Side-chain changes in a nanobody against acylphosphatase

The starting design is a 120-residue nanobody (VHH) that modelling cannot place with confidence on its target, an acylphosphatase from Bacillaceae. All structures and changes in binding described here are predictions, not measurements.

Target sequence: MKTIHLIVHGHVQGVGFRYFAQTAALSEKVSGWVKNKEDGTVEAVAQGTENQLQSFVHTLRSGNRYARVEEIKVREADQNQAYADFKIIR

Starting design: QVQLVESGGGVVQPGRSLRLSCAASGFTFSKQRMGWYRQAPGKQRELVASISGDDGDTNYADSVKGRFTISRDNSKNTMYLQMNSLKPEDTAVYYCATLVLSGSWYYDYWGQGTQVTVSS

This is the structural model for those sequences.
Amino acid sequence: MKTIHLIVHGHVQGVGFRYFAQTAALSEKVSGWVKNKEDGTVEAVAQGTENQLQSFVHTLRSGNRYARVEEIKVREADQNQAYADFKIIR
Amino acid sequence: QVQLVESGGGVVQPGRSLRLSCAASGFTFSKQRMGWYRQAPGKQRELVASISGDDGDTNYADSVKGRFTISRDNSKNTMYLQMNSLKPEDTAVYYCATLVLSGSWYYDYWGQGTQVTVSS
């Protein structure tokens, strides 16, 4: 069980990307959350096994029909909290 | 430094096969999930296949299942994509990619790409 923090850069707000991320997390059995930031990026926290998390990030890089992902910055985060699901946060 | 170098692209007729290679250096290859991506002209980049470092778990895009096989040789720090039954729709630049931990951050690394063209 590992937790990562992601900042997604590109054309990623207003294009259904948070829903795409939630759908990808469900498919990969990853928990956490995703939200839009004021600077135009998308922030997420994702929790799962190393394999699940790496697969999740590879999926997000693909983007969806309208989103263009230019870069994802990822770091390890402290595991001081367990997430039960993957929520979109406003 | 991290380097990813693709090779094996070319021009082939529909129904033929190609094998792509991705030579990797500058990180612990055996621990990293590696991916093949492709980008056709005028289209967004898409994940084609990925393979884990630890257990060999694979994931394929639906459009390539049954035709493409991803593999890796950890002793050679090389990932492969065997592409059988190629179609014109497979025409794209193919990239290998991975995330590598440096300090507290994972960094996104991509190769330069190799062109695959499937045409009569």

Residues are numbered sequentially along each chain, not by an antibody scheme. Each variant is made from the running best, initially the starting design, and compared with it.

For Thr98→Trp in the binder's CDR3, the computed result is weaker binding to the target. A small polar side chain at the base of the loop becomes a bulky aromatic one. Neither form has a reliable placement on the target, so there are no contacts to explain the loss. Thr98 stays.

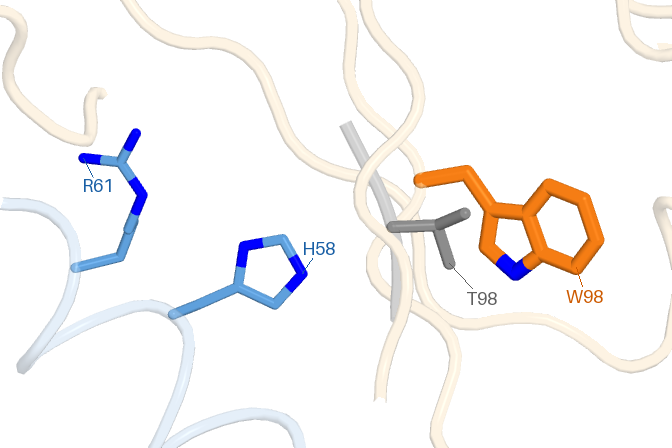
Thr98→Trp, with the old side chain in gray, the new one in orange, and target His58 and Arg61 in blue. Only one of the repeated predictions is pictured each time, with dashes for its possible hydrogen bonds; only those that persist from model to model count as bonds in the text.

The predicted effect of Tyr106→His, also in CDR3, is to weaken binding. Histidine keeps a ring but offers less surface and lacks the hydroxyl. Whether either difference matters is unclear, since the binder's position remains uncertain. The change is dropped.

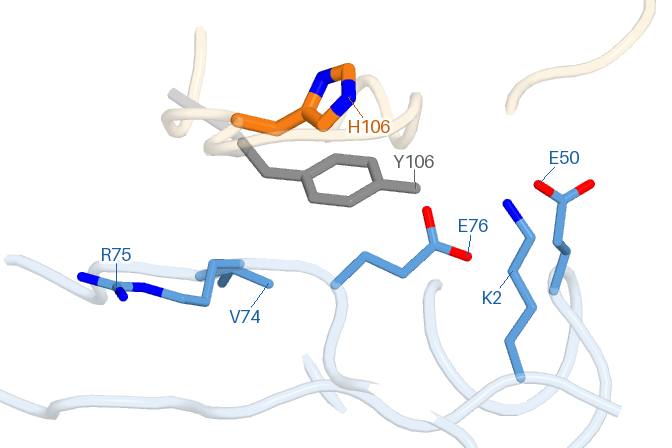
Tyr106→His, with target Lys2, Glu50, Val74, Arg75 and Glu76.

With Arg33→Tyr in CDR1 and Ala97→Gln in CDR3, the modelled complex is less tight than that of the running best. The pair removes a positive charge and enlarges a small residue at the start of CDR3. No clear binding mode emerges, and neither change can be blamed alone. Both are discarded.

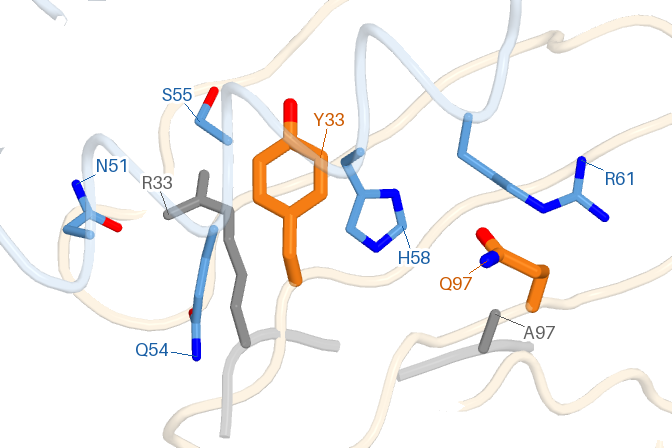
Arg33→Tyr and Ala97→Gln, with target Asn51, Gln54, Ser55, His58 and Arg61.

Applied to this binder, Tyr106→Arg is predicted to be detrimental to binding. A flexible, positively charged side chain thus joins histidine in falling short of tyrosine. This suggests that the tyrosine itself is useful, although there is no dependable complex to show how. Tyr106 is retained.

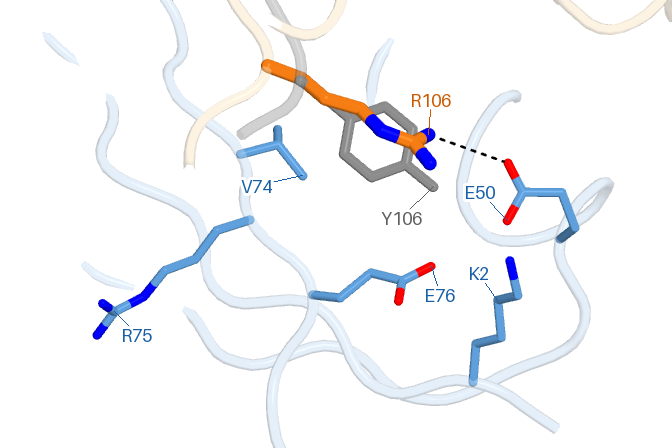
Tyr106→Arg, with target Lys2, Glu50, Val74, Arg75 and Glu76.

The form carrying Met34→Asn in CDR1 and Thr98→Asn in CDR3 is computed to perform worse than the running best. It too lacks a settled position on the target. The methionine at this position usually points into a nanobody's core, where a polar amide would be unwelcome, but its effect is not separated from that of position 98. Neither change is kept.

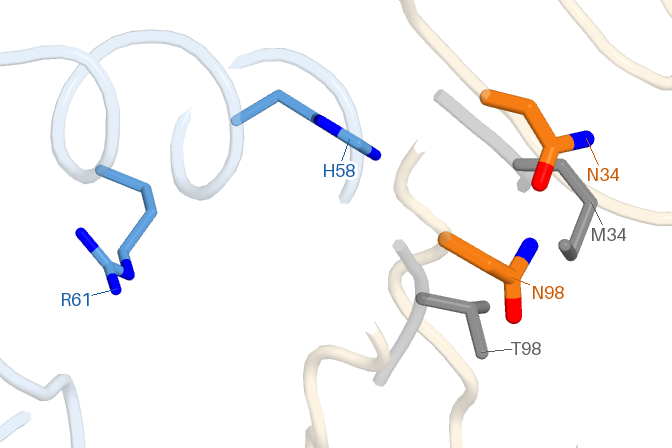
Met34→Asn and Thr98→Asn, with target His58 and Arg61.

Lys31→Arg in CDR1 is expected to leave the binder holding the target less tightly. The charge is preserved, with a broad guanidinium group replacing the amine. Neither form docks convincingly, so the loss goes unexplained, and the starting design remains the running best.

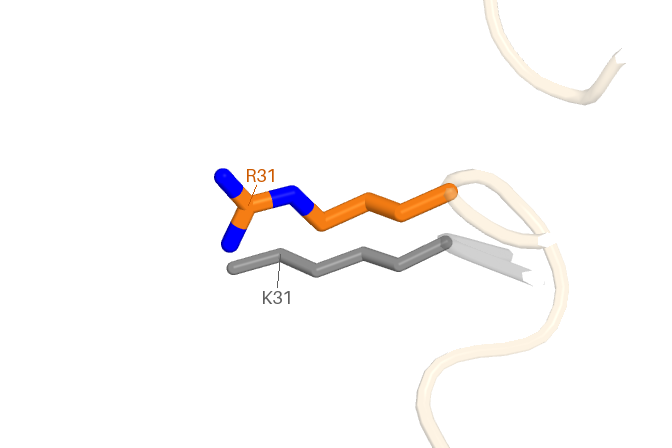
Lys31→Arg, with no target residue near enough to be drawn.

For Asp108→Glu in CDR3, the computed result is much tighter binding. The binder now takes up a well-defined position, in which Glu108 lies against target Arg61 and forms a salt bridge with it. Glutamate has the same charge as aspartate but is one methylene longer, so the extra reach plausibly lets it pair with this arginine on a target helix. The variant becomes the running best.

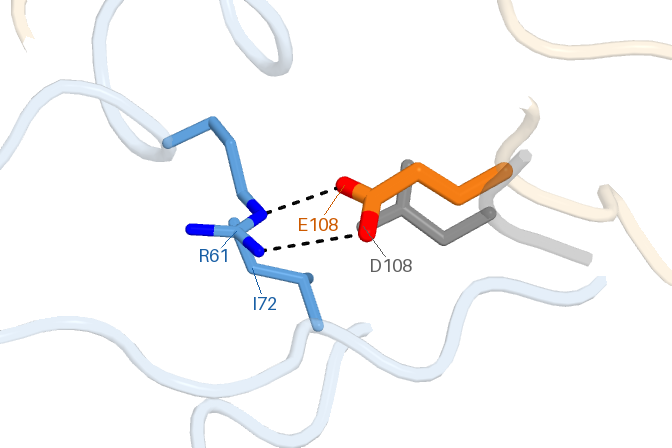
Asp108→Glu, with target Arg61 and Ile72.

What Arg33→Ile in CDR1 does to predicted binding is weaken it greatly. Binder Arg33 hydrogen-bonds to target Asn51 and rests along target Gln54, Ser55 and His58, while its backbone bonds to Gln54 and His58. With isoleucine, the binder can no longer be placed reliably. The position appears sensitive, but the contacts do not tell whether the trouble is the loss of arginine or the shape of isoleucine. The change is dropped.

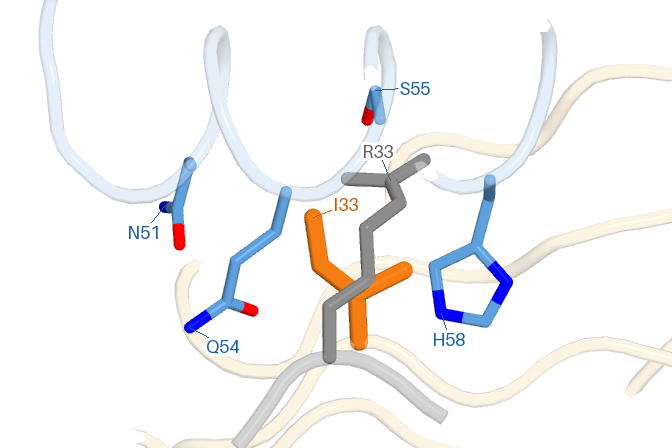
Arg33→Ile, with target Asn51, Gln54, Ser55 and His58.

With Ser52→Ala in CDR2 and Tyr106→Glu in CDR3, the modelled complex is far less tight than that of the running best. Binder Ser52 only grazes target Asn51. Binder Tyr106 hydrogen-bonds to target Lys2 and Glu50, lies against target Ile4, Glu50, Val74 and Arg75, and pairs its backbone with that of Val74. After the changes, the defined binding mode is gone. Glutamate is the likelier cause, since it removes the ring and would put a negative charge near target Glu50, but it is not tested alone. Neither change is carried forward.

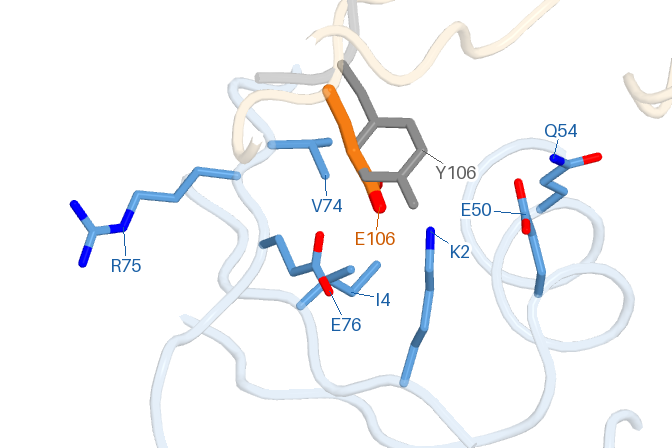
Tyr106→Glu, with target Lys2, Ile4, Glu50, Val74 and Arg75 among the residues drawn.

Leu101→Gly in CDR3 is predicted to be detrimental to binding. Binder Leu101 rests against target Glu76, whereas glycine makes no lasting contact. Elsewhere, binder Gln32 loses its hydrogen bond to target Gln54, and binder Tyr106 loses its packing with target Ile4 and its bond to target Glu50. In return, Tyr106 meets target Glu76, and binder Gln44 and Glu108 bond to the target backbone at Asn64 and Ile72, respectively. The lost contacts, perhaps with a floppier loop, seem to outweigh the gains. Leu101 stays.

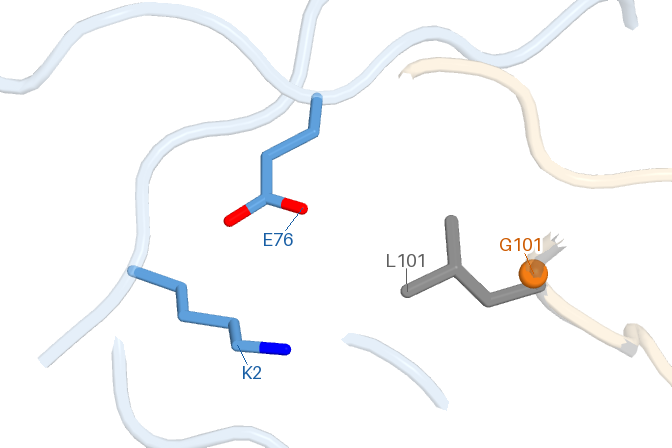
Leu101→Gly, with target Lys2 and Glu76.

Against the target, the Leu99→Trp form is computed to perform far better than the running best. At this CDR3 position leucine contacts only target Val57, while tryptophan covers Val57, His58 and Arg61. Its broad, flat ring probably suits a patch made of a hydrophobic side chain and the planar groups of histidine and arginine. Binder Glu108 also gains a hydrogen bond to the backbone of target Ile72, while binder Gln32 loses its bond to target Gln54 and binder Tyr106 its packing with target Glu50. Trp99 joins Glu108 in the running best.

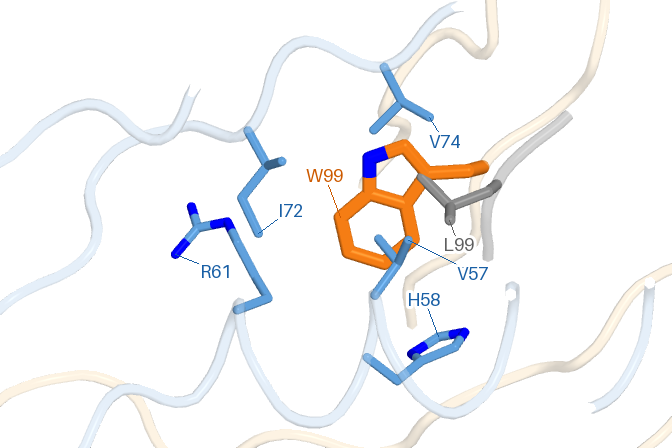
Leu99→Trp, with target Val57, His58, Arg61, Ile72 and Val74.

Trp99→Gln is expected to leave the binder holding the target much less tightly. Like leucine, glutamine reaches only target Val57, giving up His58 and Arg61. Binder Glu108 loses its bond to target Ile72, though binder Tyr106 gains contact with target Glu76. Since a smaller nonpolar residue and a smaller polar one both fall short, the large ring is likely what counts. Trp99 is retained.

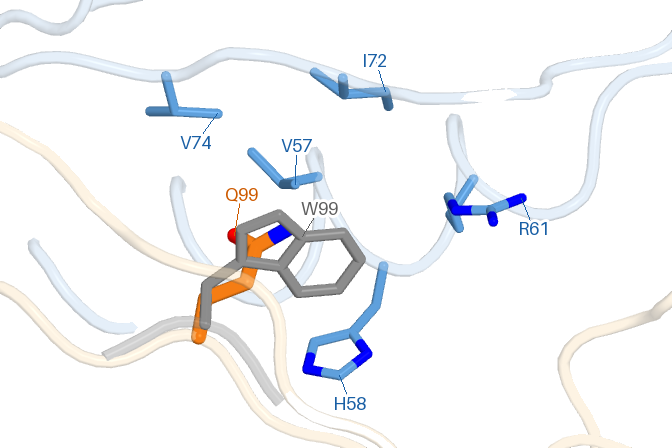
Trp99→Gln, with target Val57, His58, Arg61, Ile72 and Val74.

The predicted effect of Arg33→Gly in CDR1 with Ser52→Gly in CDR2 is to weaken binding sharply. The changes remove the side chain that lies along the target helix from Asn51 to His58, as well as the serine that brushes Asn51, and the binder's placement becomes uncertain. Glycines offer little packing surface and may loosen both loops, though their separate effects are unknown. Both are discarded.

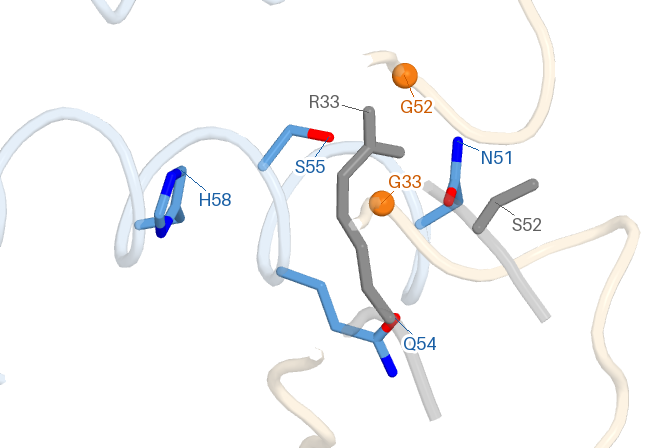
Arg33→Gly and Ser52→Gly, with target Asn51, Gln54, Ser55 and His58.

With Gln32→Tyr and Arg33→Val, both in CDR1, the modelled complex is tighter than that of the running best. Binder Tyr32, like the glutamine before it, only skims target Gln54. Binder Val33 keeps the backbone hydrogen bonds and packing with target Gln54 and His58, but gives up arginine's contacts with Asn51 and Ser55. The bond from binder Glu108 to target Ile72 also disappears, so the contacts do not explain the gain. Arginine is evidently dispensable in this setting. Valine may fit where the slightly larger isoleucine does not, but Tyr32 and Trp99 are both absent from the isoleucine variant and could also account for the difference. Both changes are carried forward, with neither credited alone.

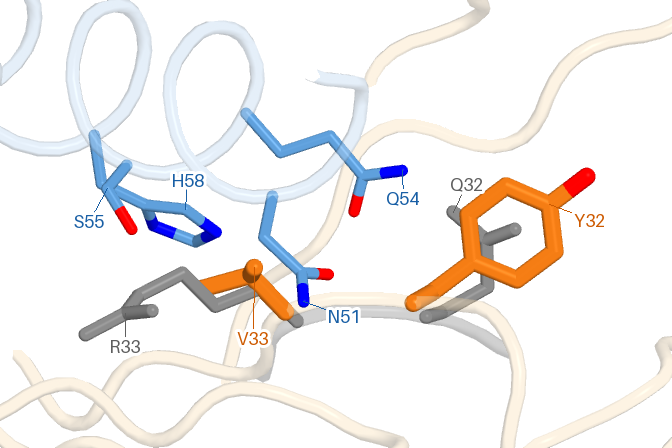
Gln32→Tyr and Arg33→Val, with target Asn51, Gln54, Ser55 and His58.

For Asp55→Asn with Asn59→His, both in CDR2, computed binding is essentially unaltered. The hydrogen bond from binder Asp55 to target Asn51 fades to a glancing contact. The one from binder Asn59 to target Glu28 is lost, and histidine finds no stable partner. These bonds seem to add little, perhaps because water can satisfy the same groups. The running best is unchanged.

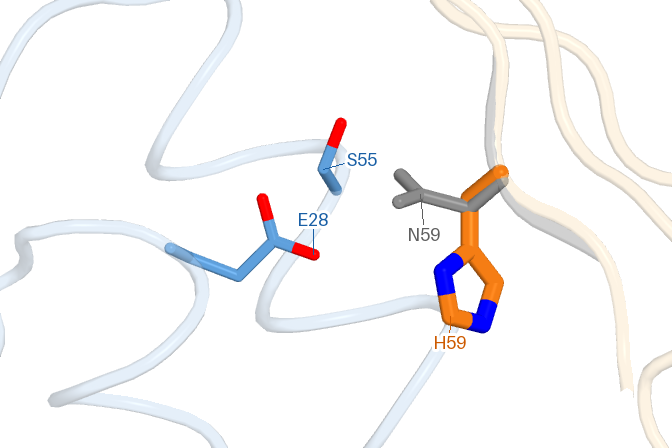
Asn59→His, with target Glu28 and Ser55.

Applied to this binder, Asn59→Asp is predicted to be about neutral for binding. The hydrogen bond to target Glu28 gives way to two negative charges close together. Such a pairing is normally unfavorable, so its tolerance again suggests that position 59 bears little load. The change is not adopted.

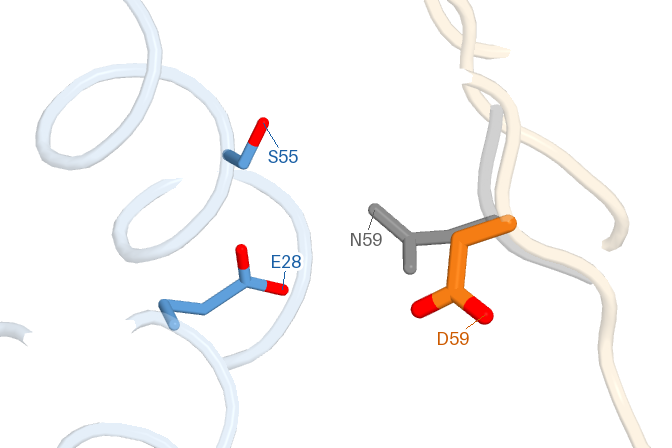
Asn59→Asp, with target Glu28 and Ser55.

The best design overall carries Gln32→Tyr, Arg33→Val, Leu99→Trp and Asp108→Glu. It is predicted to bind far better than the starting design, with a confidently modelled interface.

Final design: QVQLVESGGGVVQPGRSLRLSCAASGFTFSKYVMGWYRQAPGKQRELVASISGDDGDTNYADSVKGRFTISRDNSKNTMYLQMNSLKPEDTAVYYCATWVLSGSWYYEYWGQGTQVTVSS

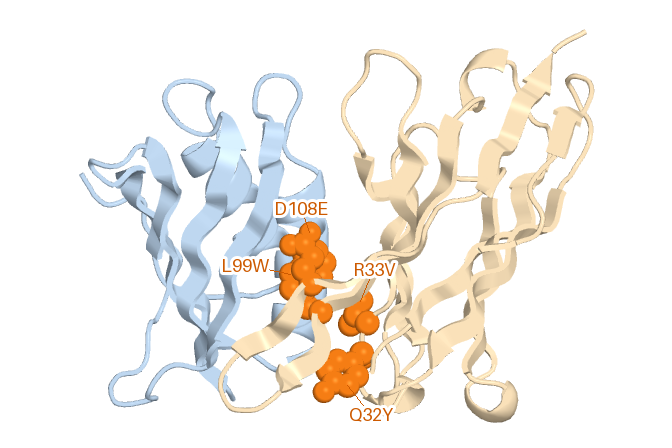
The whole final complex, with the target in pale blue, the binder in pale orange, and the side chains that differ from the start as orange spheres.

The predictions favor a binder that covers the target helix around Val57, His58 and Arg61. The largest gains come from a broad aromatic side chain at binder position 99 and an acid at 108 long enough to pair with target Arg61. The binder's framework adds untested contacts in the same area, with Tyr37 and Trp110 against target Arg61 and Leu47 against target His58. Binder position 33 does best with a residue that preserves backbone bonds and packing with target Gln54 and His58, as arginine does, or valine alongside Tyr32.

On the neighboring target strands, the predictions favor keeping binder Leu101 against target Glu76, and binder Tyr106, which combines ring packing with hydrogen bonds to target Lys2 and Glu50. The backbones of binder Ser104 and Tyr106 pair with target Glu76 and Val74, and binder Trp105 lies over target Val74 and Arg75. The CDR2 hydrogen bonds from binder positions 55 and 59 appear optional. The changes to avoid, by these predictions, are smaller side chains at 99, the shorter acid at 108, glycine at 101 or at 33 and 52 together, and histidine or charged residues at 106. Even close relatives need checking, since Lys31→Arg and Asp108→Glu move predicted binding in opposite directions.